# Redesigning a nanobody against a helix-turn-helix protein

The target is a helix-turn-helix domain-containing protein from Actinomycetes.

Target sequence: MDVDALNRTIGDEIRAARARLNLSRKELAELSGLSAKTIQRLEGAERSADIVQMNALCEVFGETVADLLGRAVARVRKE

Starting nanobody, numbered sequentially along the chain: QVQLVESGGGSVQAGGSLRLSCAASGTTLSNYNIGWFRQAPGKEREGVAALYTLDGSTYYADSVKGRFTVSLDNAKNTVYLQMNSLKPEDTALYYCAAGKIYTKHILYEKLIDYWGQGTQVTVSA

Co-folded model of the target and the binder:
């Protein structure tokens, strides 16, 4: 699997989930306990999200880490 | 689709009790986290009670803690808000709300998927 493509796709899924909830990066930071800078870097694939960060984000989005990762993997395999 | 309908509102004197109901159709409420919100005239809507249905844990705002109790009747697909020792400041339009079962922020309005229409509670001195 192309890891760089996966990281970009995960960042896109985080950005999309935040946008669907109409949350600013600051609001998502407050709810997840991550910094807004961390969220920006994860959305832009400047760093890979670890499991703890993924769980914190998914608890705001209301989905499991498996759901978010599954969408990302499916998109990478489609392309 | 998913519809939430509140009932049980009305007028009561201070110190009285009311039980609000929120009946759901188009879904099973045990698949959601449930919040109760209220909006008094001229104020912003506020979350007052939450039920996290996976583990049965609850949360109450300080202003209602010890007086309000949220519960779920799965057989009737209905959530209840029991309101005891009512005060005039509890006067508001009360809404039930449902959000995704995995979120722990059910009293954050942007995370709510479904809202009821509201039921009026009026508490006279």
């Amino acid at each position: 699997m192309d890891v760089d493509a996966l990281n970009r796709t995960i960042g896109d899924e985080i950005r999309a989930a935040r946008a669907r909830l109409n949350l600013s990066r600051k609001e998502l930071a407050e709810l997840s306990g991550l910094s807004a800078k961390t969220i920006q870097r994860l959305e832009g694939a400047e760093r890979s999200a670890d499991i703890v960060q993924m769980n914190a984000l998914c608890e705001v989005f209301g989905e499991t880490v498996a759901d978010l990762l599954g969408r990302a993997v499916a998109r990478v395999r489609k392309e | 689709q998913v519809q939430l309908v509140e009932s049980g509102g009305g007028s009561v004197q201070a110190g009285g009790s009311l039980r609000l109901s929120c009946a759901a159709s188009g879904t099973t409420l045990s698949n959601y986290n449930i919040g109760w919100f209220r909006q008094a005239p001229g104020k912003e809507r506020e979350g007052v009670a939450a039920l996290y249905t996976l583990d049965g844990s609850t949360y109450y705002a300080d202003s209602v803690k010890g007086r309000f109790t949220v519960s779920l009747d799965n057989a009737k697909n209905t959530v209840y808000l029991q309101m005891n020792s009512l005060k005039p400041e509890d006067t508001a339009l009360y809404y039930c709300a449902a959000g995704k079962i995995y979120t722990k922020h059910i009293l954050y309005e942007k995370l709510i998927d479904y809202w009821g229409q509201g039921t009026q509670v009026t508490v006279s001195a």

Every structure and every effect on binding described here is a computed prediction, not a measurement.

## 1. Y102H and T103A

In the binder's CDR3 loop, Tyr102 rests against the target's Gly62, Glu63 and Thr64, while Thr103 hydrogen-bonds to the backbone of target Glu59. If we swap in Y102H and T103A, does the binder hold on any differently?

Yes, it is predicted to hold on better. His102 covers the same target loop with a smaller ring. Ala103 gives up the hydrogen bond and only grazes Glu59 and Gly62, and binder His105 loses contact with target Val60. Smaller side chains may fit more easily here, though the contacts do not explain the gain. Both replacements enter the baseline, the best design so far.

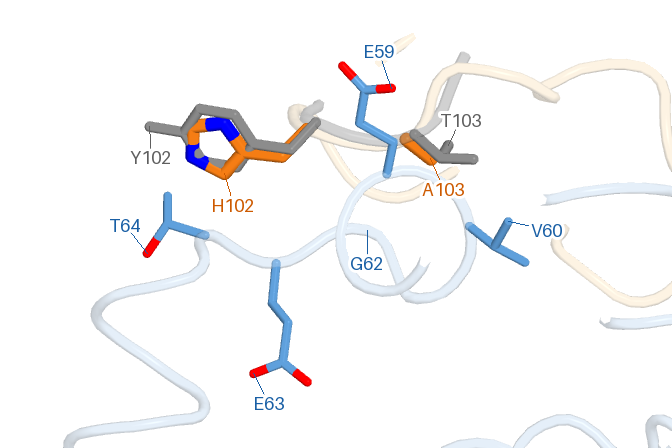
Y102H and T103A, with old side chains in gray, new ones in orange, and target residues including Glu59, Gly62 and Glu63 in blue. These views use one predicted model apiece and draw its polar contacts as dashes; some don't hold up in repeat predictions, and the text doesn't count them.

## 2. K100S and D113L

Also in CDR3, Lys100 leans on the target's Gly62, and Asp113 has no lasting contact with the target. How do K100S and D113L affect the bound state?

The modelled bound state is stabilised, and both are carried forward. Ser100 keeps the Gly62 contact and adds a hydrogen bond to its backbone, while binder Lys110 gains contact with target Asn22. Glycine leaves its backbone accessible, which plausibly suits a short polar partner. Leu113 makes no steady contact, but an indirect contribution cannot be excluded.

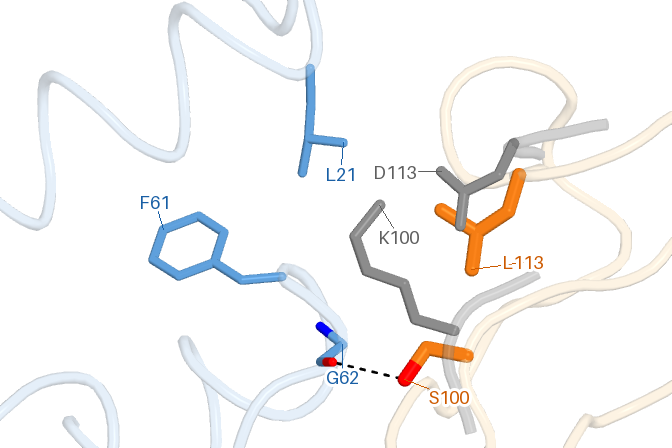
K100S and D113L, shown with target Leu21, Phe61 and Gly62.

## 3. E109P and L111V

The binder's Glu109 has no consistent partner on the target, whereas Leu111 sits against the target's helical residues Leu21 and Val60. Are E109P and L111V likely to harm binding?

No, they are predicted to help, and both join the baseline. Pro109 also lacks a steady contact and Val111 only brushes Leu21 and Val60, but binder His105 regains its contact with Val60. Proline may stiffen CDR3 in a useful shape, or the shorter valine may let the loop settle.

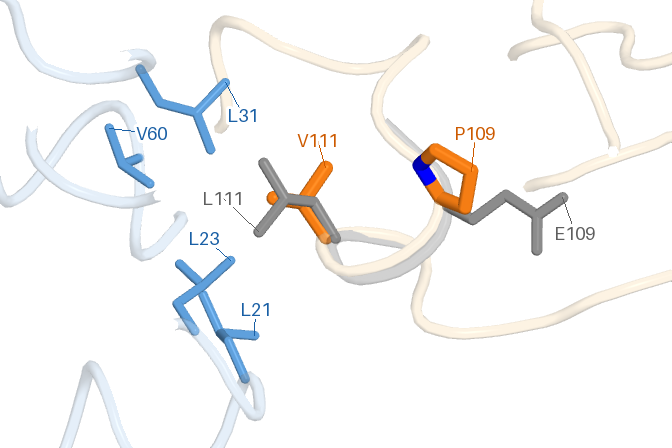
E109P and L111V, shown with target Leu21, Leu23, Leu31 and Val60.

## 4. S100N and H102L

Binder Ser100 hydrogen-bonds to target Gly62, and His102 lies along the target loop from Gly62 to Thr64. Does the grip change with S100N and H102L?

Yes, the predicted grip is far weaker, so the baseline stays. Asn100 preserves the hydrogen bond, but Leu102 no longer touches Thr64, and binder His105 slips off target Val60. A flat ring may cover this polar loop better than a branched hydrocarbon, though asparagine's extra bulk could also matter.

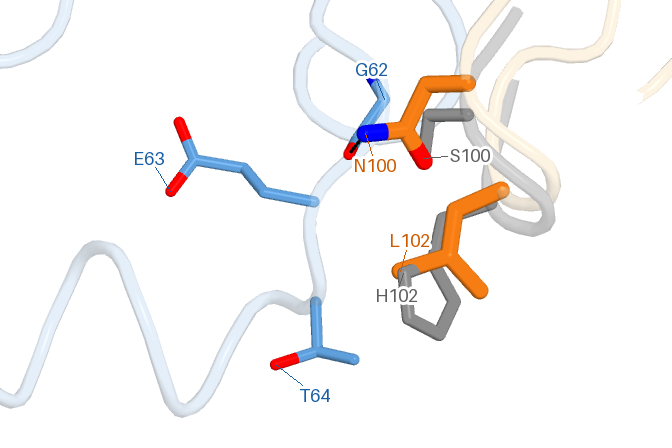
S100N and H102L beside target Gly62, Glu63 and Thr64.

## 5. K104D and Y108F

Binder Lys104 lies against target Glu59, their backbones hydrogen-bonded. Binder Tyr108 touches target Leu23 and Leu31 and hydrogen-bonds to Glu27. What do K104D and Y108F do to the bound state?

It is predicted to be greatly destabilised, and neither is kept. No reliable pose emerges, so the reasons are inferred from the baseline: aspartate brings a negative charge beside Glu59, and phenylalanine lacks the hydroxyl that can bond to Glu27.

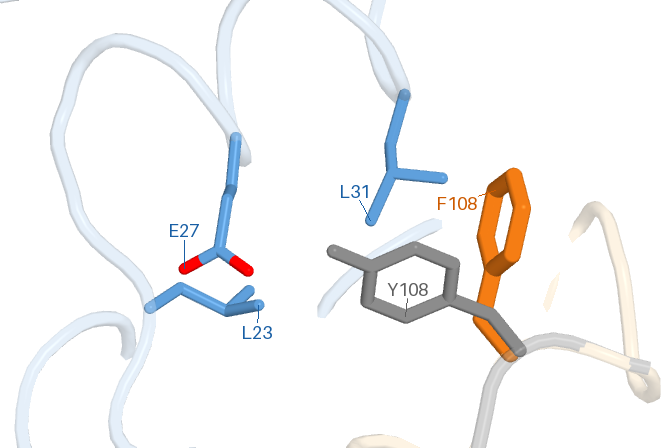
Y108F laid onto the earlier design's pose, with target Leu23, Glu27 and Leu31.

## 6. S100L and Y108F

The binder's Ser100 and Tyr108 hydrogen-bond to target Gly62 and Glu27, respectively. Are S100L and Y108F likely to hurt binding?

Yes, the predicted harm is large, and the design is dropped. The binder cannot be placed with confidence. Each replacement removes a hydroxyl, so lost hydrogen bonds are a plausible cause, although Y108F again comes with a partner and cannot be blamed alone.

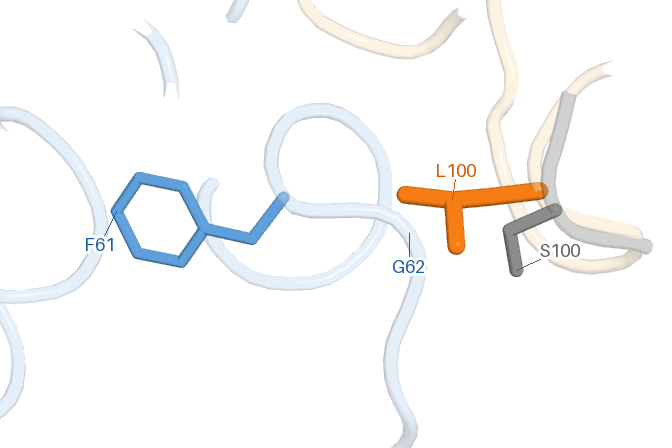
S100L overlaid on the earlier pose, near target Phe61 and Gly62.

## 7. K104N and K110W

Binder Lys104 pairs with target Glu59. Binder Lys110 runs across target Asn22, Leu23 and Glu27, hydrogen-bonding to the Asn22 backbone and forming a salt bridge with Glu27. With K104N and K110W, does the binder hold on differently?

Yes, it is predicted to lose much of its hold, and the baseline stands. The pose is uncertain. Both replacements remove a positive charge next to a target glutamate, which probably costs electrostatic attraction.

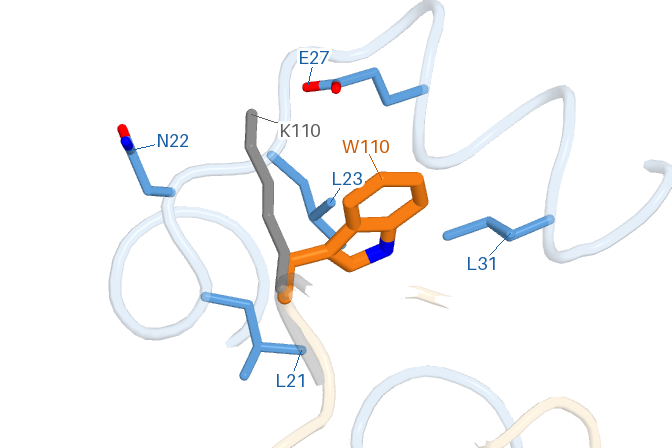
K110W placed on the earlier pose, with target Asn22, Leu23 and Glu27.

## 8. K110G and V111M

Next to the binder's salt-bridging Lys110, Val111 lightly touches target Leu21 and Val60. How does the complex respond to K110G and V111M?

The computed complex is much less stable, with no dependable arrangement, and both are discarded. Glycine cannot bridge to target Glu27 and may loosen CDR3, while methionine may be too long for valine's place.

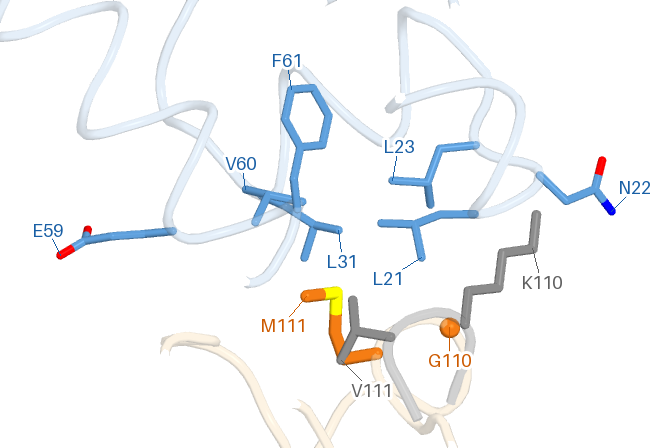
K110G and V111M on the earlier pose, with target Leu21, Asn22, Leu23 and Val60.

## 9. S100Q and V111F

Binder Ser100 bonds to target Gly62, and Val111 skims target Leu21 and Val60. Should we expect S100Q and V111F to harm binding?

Yes, predicted binding is far worse, so neither is adopted. There is no trustworthy pose to inspect. Both side chains grow considerably, and crowding at either site could keep CDR3 from seating.

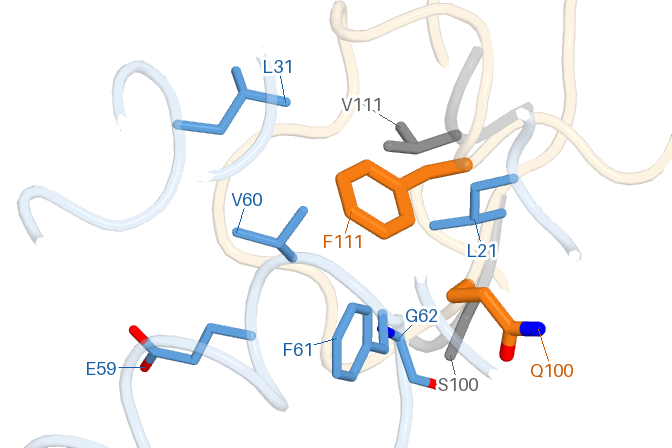
S100Q and V111F superimposed on the earlier pose, with target Leu21, Val60 and Gly62.

## 10. Y108W and V111I

Binder Tyr108 meets target Leu23, Leu31 and Glu27, with Val111 just reaching target Leu21 and Val60. Do Y108W and V111I alter the binder's hold?

Yes, the modelled hold is much weaker, and the baseline is unchanged. Trp108 still touches both leucines but loses the Glu27 hydrogen bond, and Ile111 presses against Leu21. Binder His105 and Lys110 lose their packing against target Val60 and Leu23, respectively. The added bulk seems to disturb neighbouring contacts.

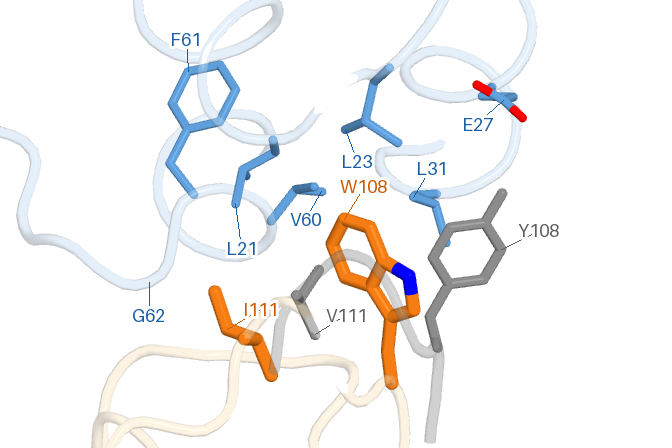
Y108W and V111I among target Leu21, Leu23, Glu27 and Leu31.

## 11. K110Y and V111D

Binder Lys110 pairs its charge with target Glu27, while Val111 faces the target's hydrophobic Leu21 and Val60. What is the impact of K110Y and V111D on the bound state?

It is strongly destabilised in the prediction, and the pair is set aside. No clear binding geometry appears. Tyrosine cannot form the salt bridge, and aspartate would probably pay to shed water beside nonpolar side chains.

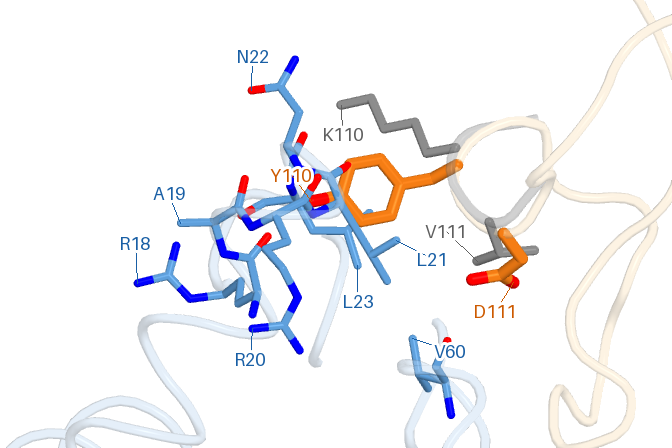
K110Y and V111D mapped onto the earlier pose, with target Leu21, Asn22, Leu23 and Val60.

## 12. A103S and V111L

The binder's Ala103 makes only glancing contact with target Glu59 and Gly62, as Val111 does with target Leu21 and Val60. Are A103S and V111L likely to be harmful?

Yes, predicted binding is worse, though less drastically than in the previous design, and the baseline remains. Ser103 hydrogen-bonds to the Glu59 backbone, and Leu111 rests on Leu21 and Val60. These restore contacts of the starting nanobody, so they do not explain the loss. More contact need not make a better design.

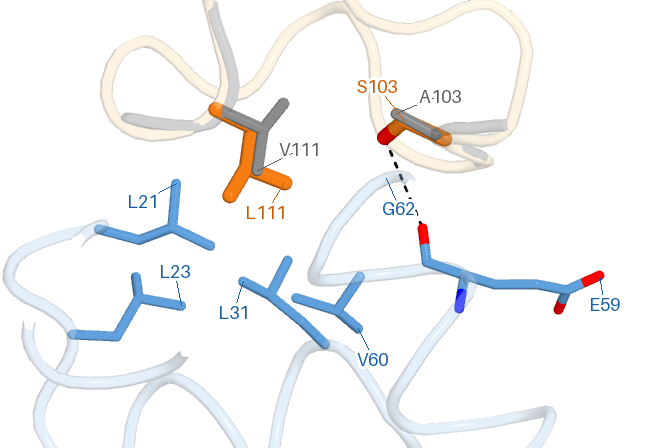
A103S and V111L with target Leu21, Glu59, Val60 and Gly62.

## 13. H102Y and K110H

Binder His102 covers target Gly62 to Thr64, and Lys110 bonds to target Asn22 and Glu27. If we swap in H102Y and K110H, is the hold any different?

Yes, it is expected to be far weaker, and neither is retained. The binder's placement is unresolved. Tyrosine at 102 was compatible with the starting pose, which casts suspicion on His110, shorter than lysine and mostly uncharged. The pair does not isolate it, however.

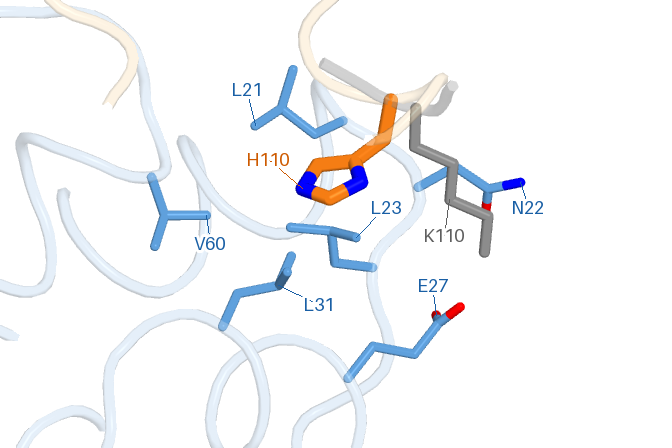
K110H set on the earlier pose, near target Asn22, Leu23 and Glu27.

## 14. K104S and Y108L

Binder Lys104 lies along target Glu59, and Tyr108 spans target Leu23, Glu27 and Leu31. How does the bound state fare with K104S and Y108L?

It is computed to be far less stable, without a convincing pose, so we keep the baseline. Serine could retain the backbone hydrogen bond but lacks lysine's reach and charge. Leucine stays hydrophobic but offers Glu27 no side-chain hydrogen bond. Either loss could be responsible.

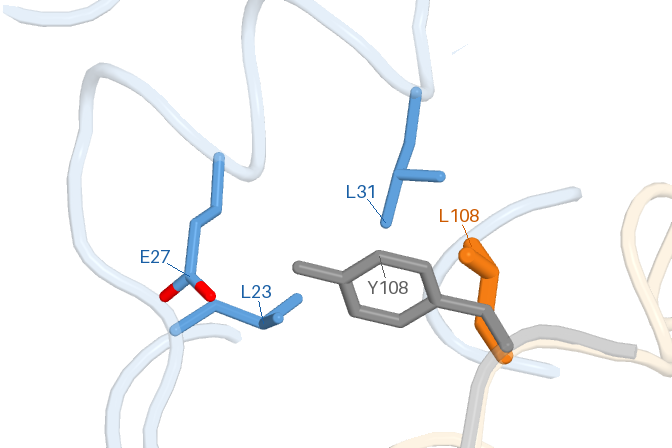
Y108L laid over the earlier pose, with target Leu23, Glu27 and Leu31.

## 15. S100K and H102Y

The binder's Ser100 and His102 both engage the target loop around Gly62. Is restoring the original residues, through S100K and H102Y, likely to harm binding?

Yes, the predicted damage is severe, and the reversal is not kept. No pose is well supported, even though both residues touched this loop in the starting nanobody. Their bulk may be harder to accommodate now that the rest of CDR3 has changed.

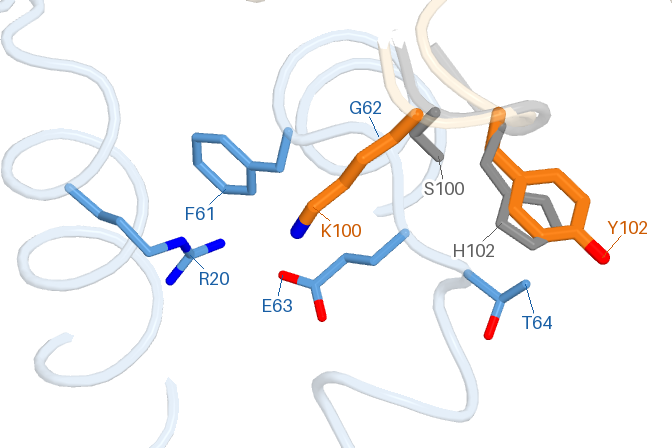
S100K and H102Y with target Phe61, Gly62, Glu63 and Thr64.

## 16. A103H and K104S

Binder Ala103 grazes target Glu59 and Gly62, right beside Lys104's backbone bond to Glu59. Does the binder grip differently with A103H and K104S?

Yes, its predicted grip falls sharply, leaving the baseline in place. With the pose in doubt, we can only infer that histidine crowds a close approach to the target helix, or that serine gives up useful packing and charge.

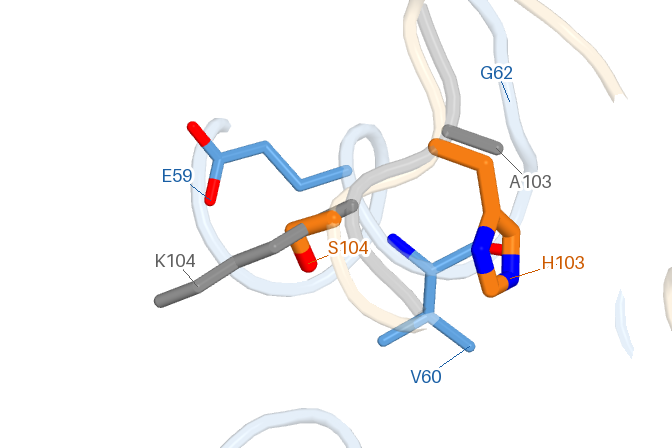
A103H and K104S near target Glu59, Val60 and Gly62.

## 17. H102N and A103R

The binder's His102 lies over target Gly62, Glu63 and Thr64, while Ala103 just reaches target Glu59 and Gly62. How do H102N and A103R affect the complex?

The modelled complex is heavily destabilised, and both are left behind. Arginine might seem a match for the nearby glutamates, but no credible pose results. It may be too large here, and asparagine may cover the loop less well than a ring.

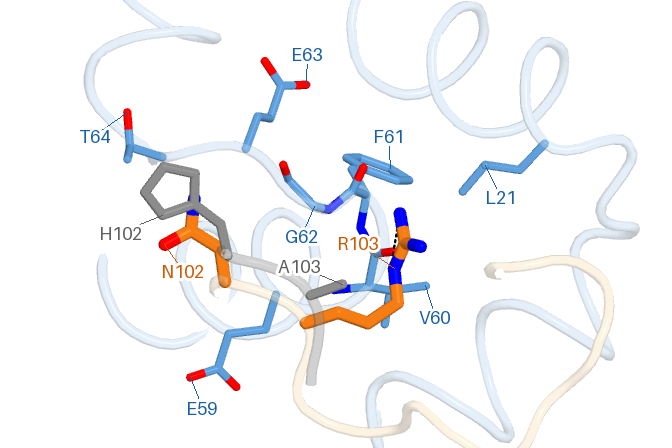
H102N and A103R with target Glu59, Gly62, Glu63 and Thr64.

## 18. A103N and K110Y

Binder Ala103 sits lightly by target Glu59, whereas Lys110 engages target Asn22, Leu23 and Glu27. Are A103N and K110Y likely to impair binding?

Yes, a large loss is predicted, and the baseline holds. The binder finds no well-defined position. As in every other design that replaces Lys110, the missing salt bridge is a likely contributor, and a larger residue at 103 may add to the cost.

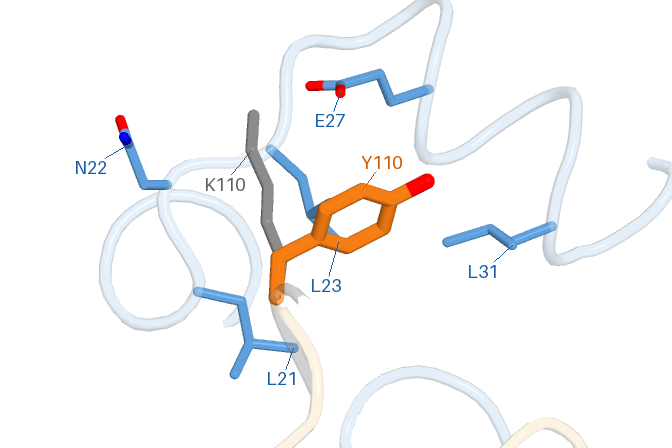
K110Y overlaid on the earlier pose, with target Asn22, Leu23 and Glu27.

## 19. H105Q and Y108L

Binder His105 hydrogen-bonds to the backbone of target Leu31 and nestles against Leu31 and Val60. Binder Tyr108 also touches Leu31, along with Leu23 and Glu27. Do H105Q and Y108L change the hold on the target?

Yes, the predicted hold is far poorer, and neither is carried forward. The new contacts cannot be read reliably. Removing both rings probably strips packing from around Leu31, and leucine cannot replace tyrosine's hydrogen bond to Glu27.

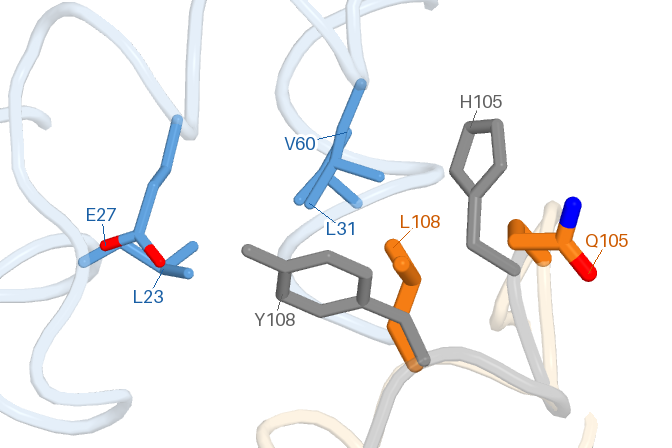
H105Q and Y108L placed on the earlier pose, with target Leu23, Glu27, Leu31 and Val60.

## What this target wants from a binder

The best design overall is design 3, carrying K100S, Y102H, T103A, E109P, L111V and D113L. It is predicted to bind far better than the starting nanobody, with moderate confidence in its interface.

Final sequence: QVQLVESGGGSVQAGGSLRLSCAASGTTLSNYNIGWFRQAPGKEREGVAALYTLDGSTYYADSVKGRFTVSLDNAKNTVYLQMNSLKPEDTALYYCAAGSIHAKHILYPKVILYWGQGTQVTVSA

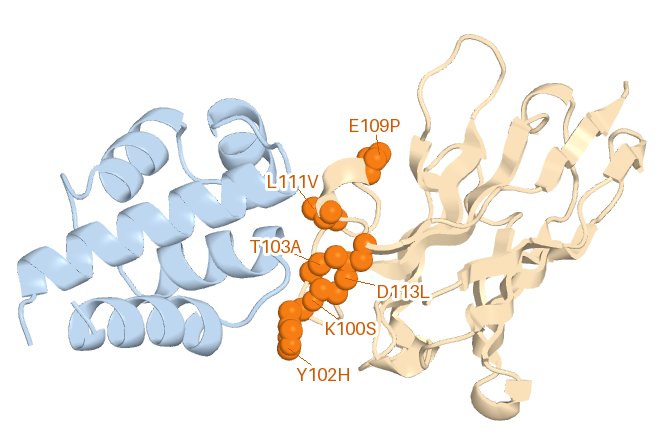
The whole final complex, with the target in pale blue, the binder in pale orange and side chains that differ from the start as orange spheres.

The modelled interface rests on CDR3 positions 100, 102, 104, 105, 108 and 110. Because replacements always come in pairs, the preference at each position is an inference.

Along the target's stretch from Glu59 to Thr64, the predictions favor a small hydrogen-bonding serine at binder position 100, a compact histidine ring at 102 and a lysine at 104 beside Glu59. Around the target's leucines, they favor side chains that combine packing with a polar bond: binder His105 to the Leu31 backbone, Tyr108 to Glu27, and Lys110 to both Glu27 and the Asn22 backbone.

They also favor keeping the binder's Ala103 and Val111 small, even at the price of fewer contacts. Pro109 and Leu113 belong to improved designs, but their own contributions are unknown. The changes to avoid, on these predictions, are added bulk at 100, 103 or 111, loss of the positive charge at 104 or 110, and replacement of Tyr108 with a side chain that offers packing without the bond to the target's Glu27.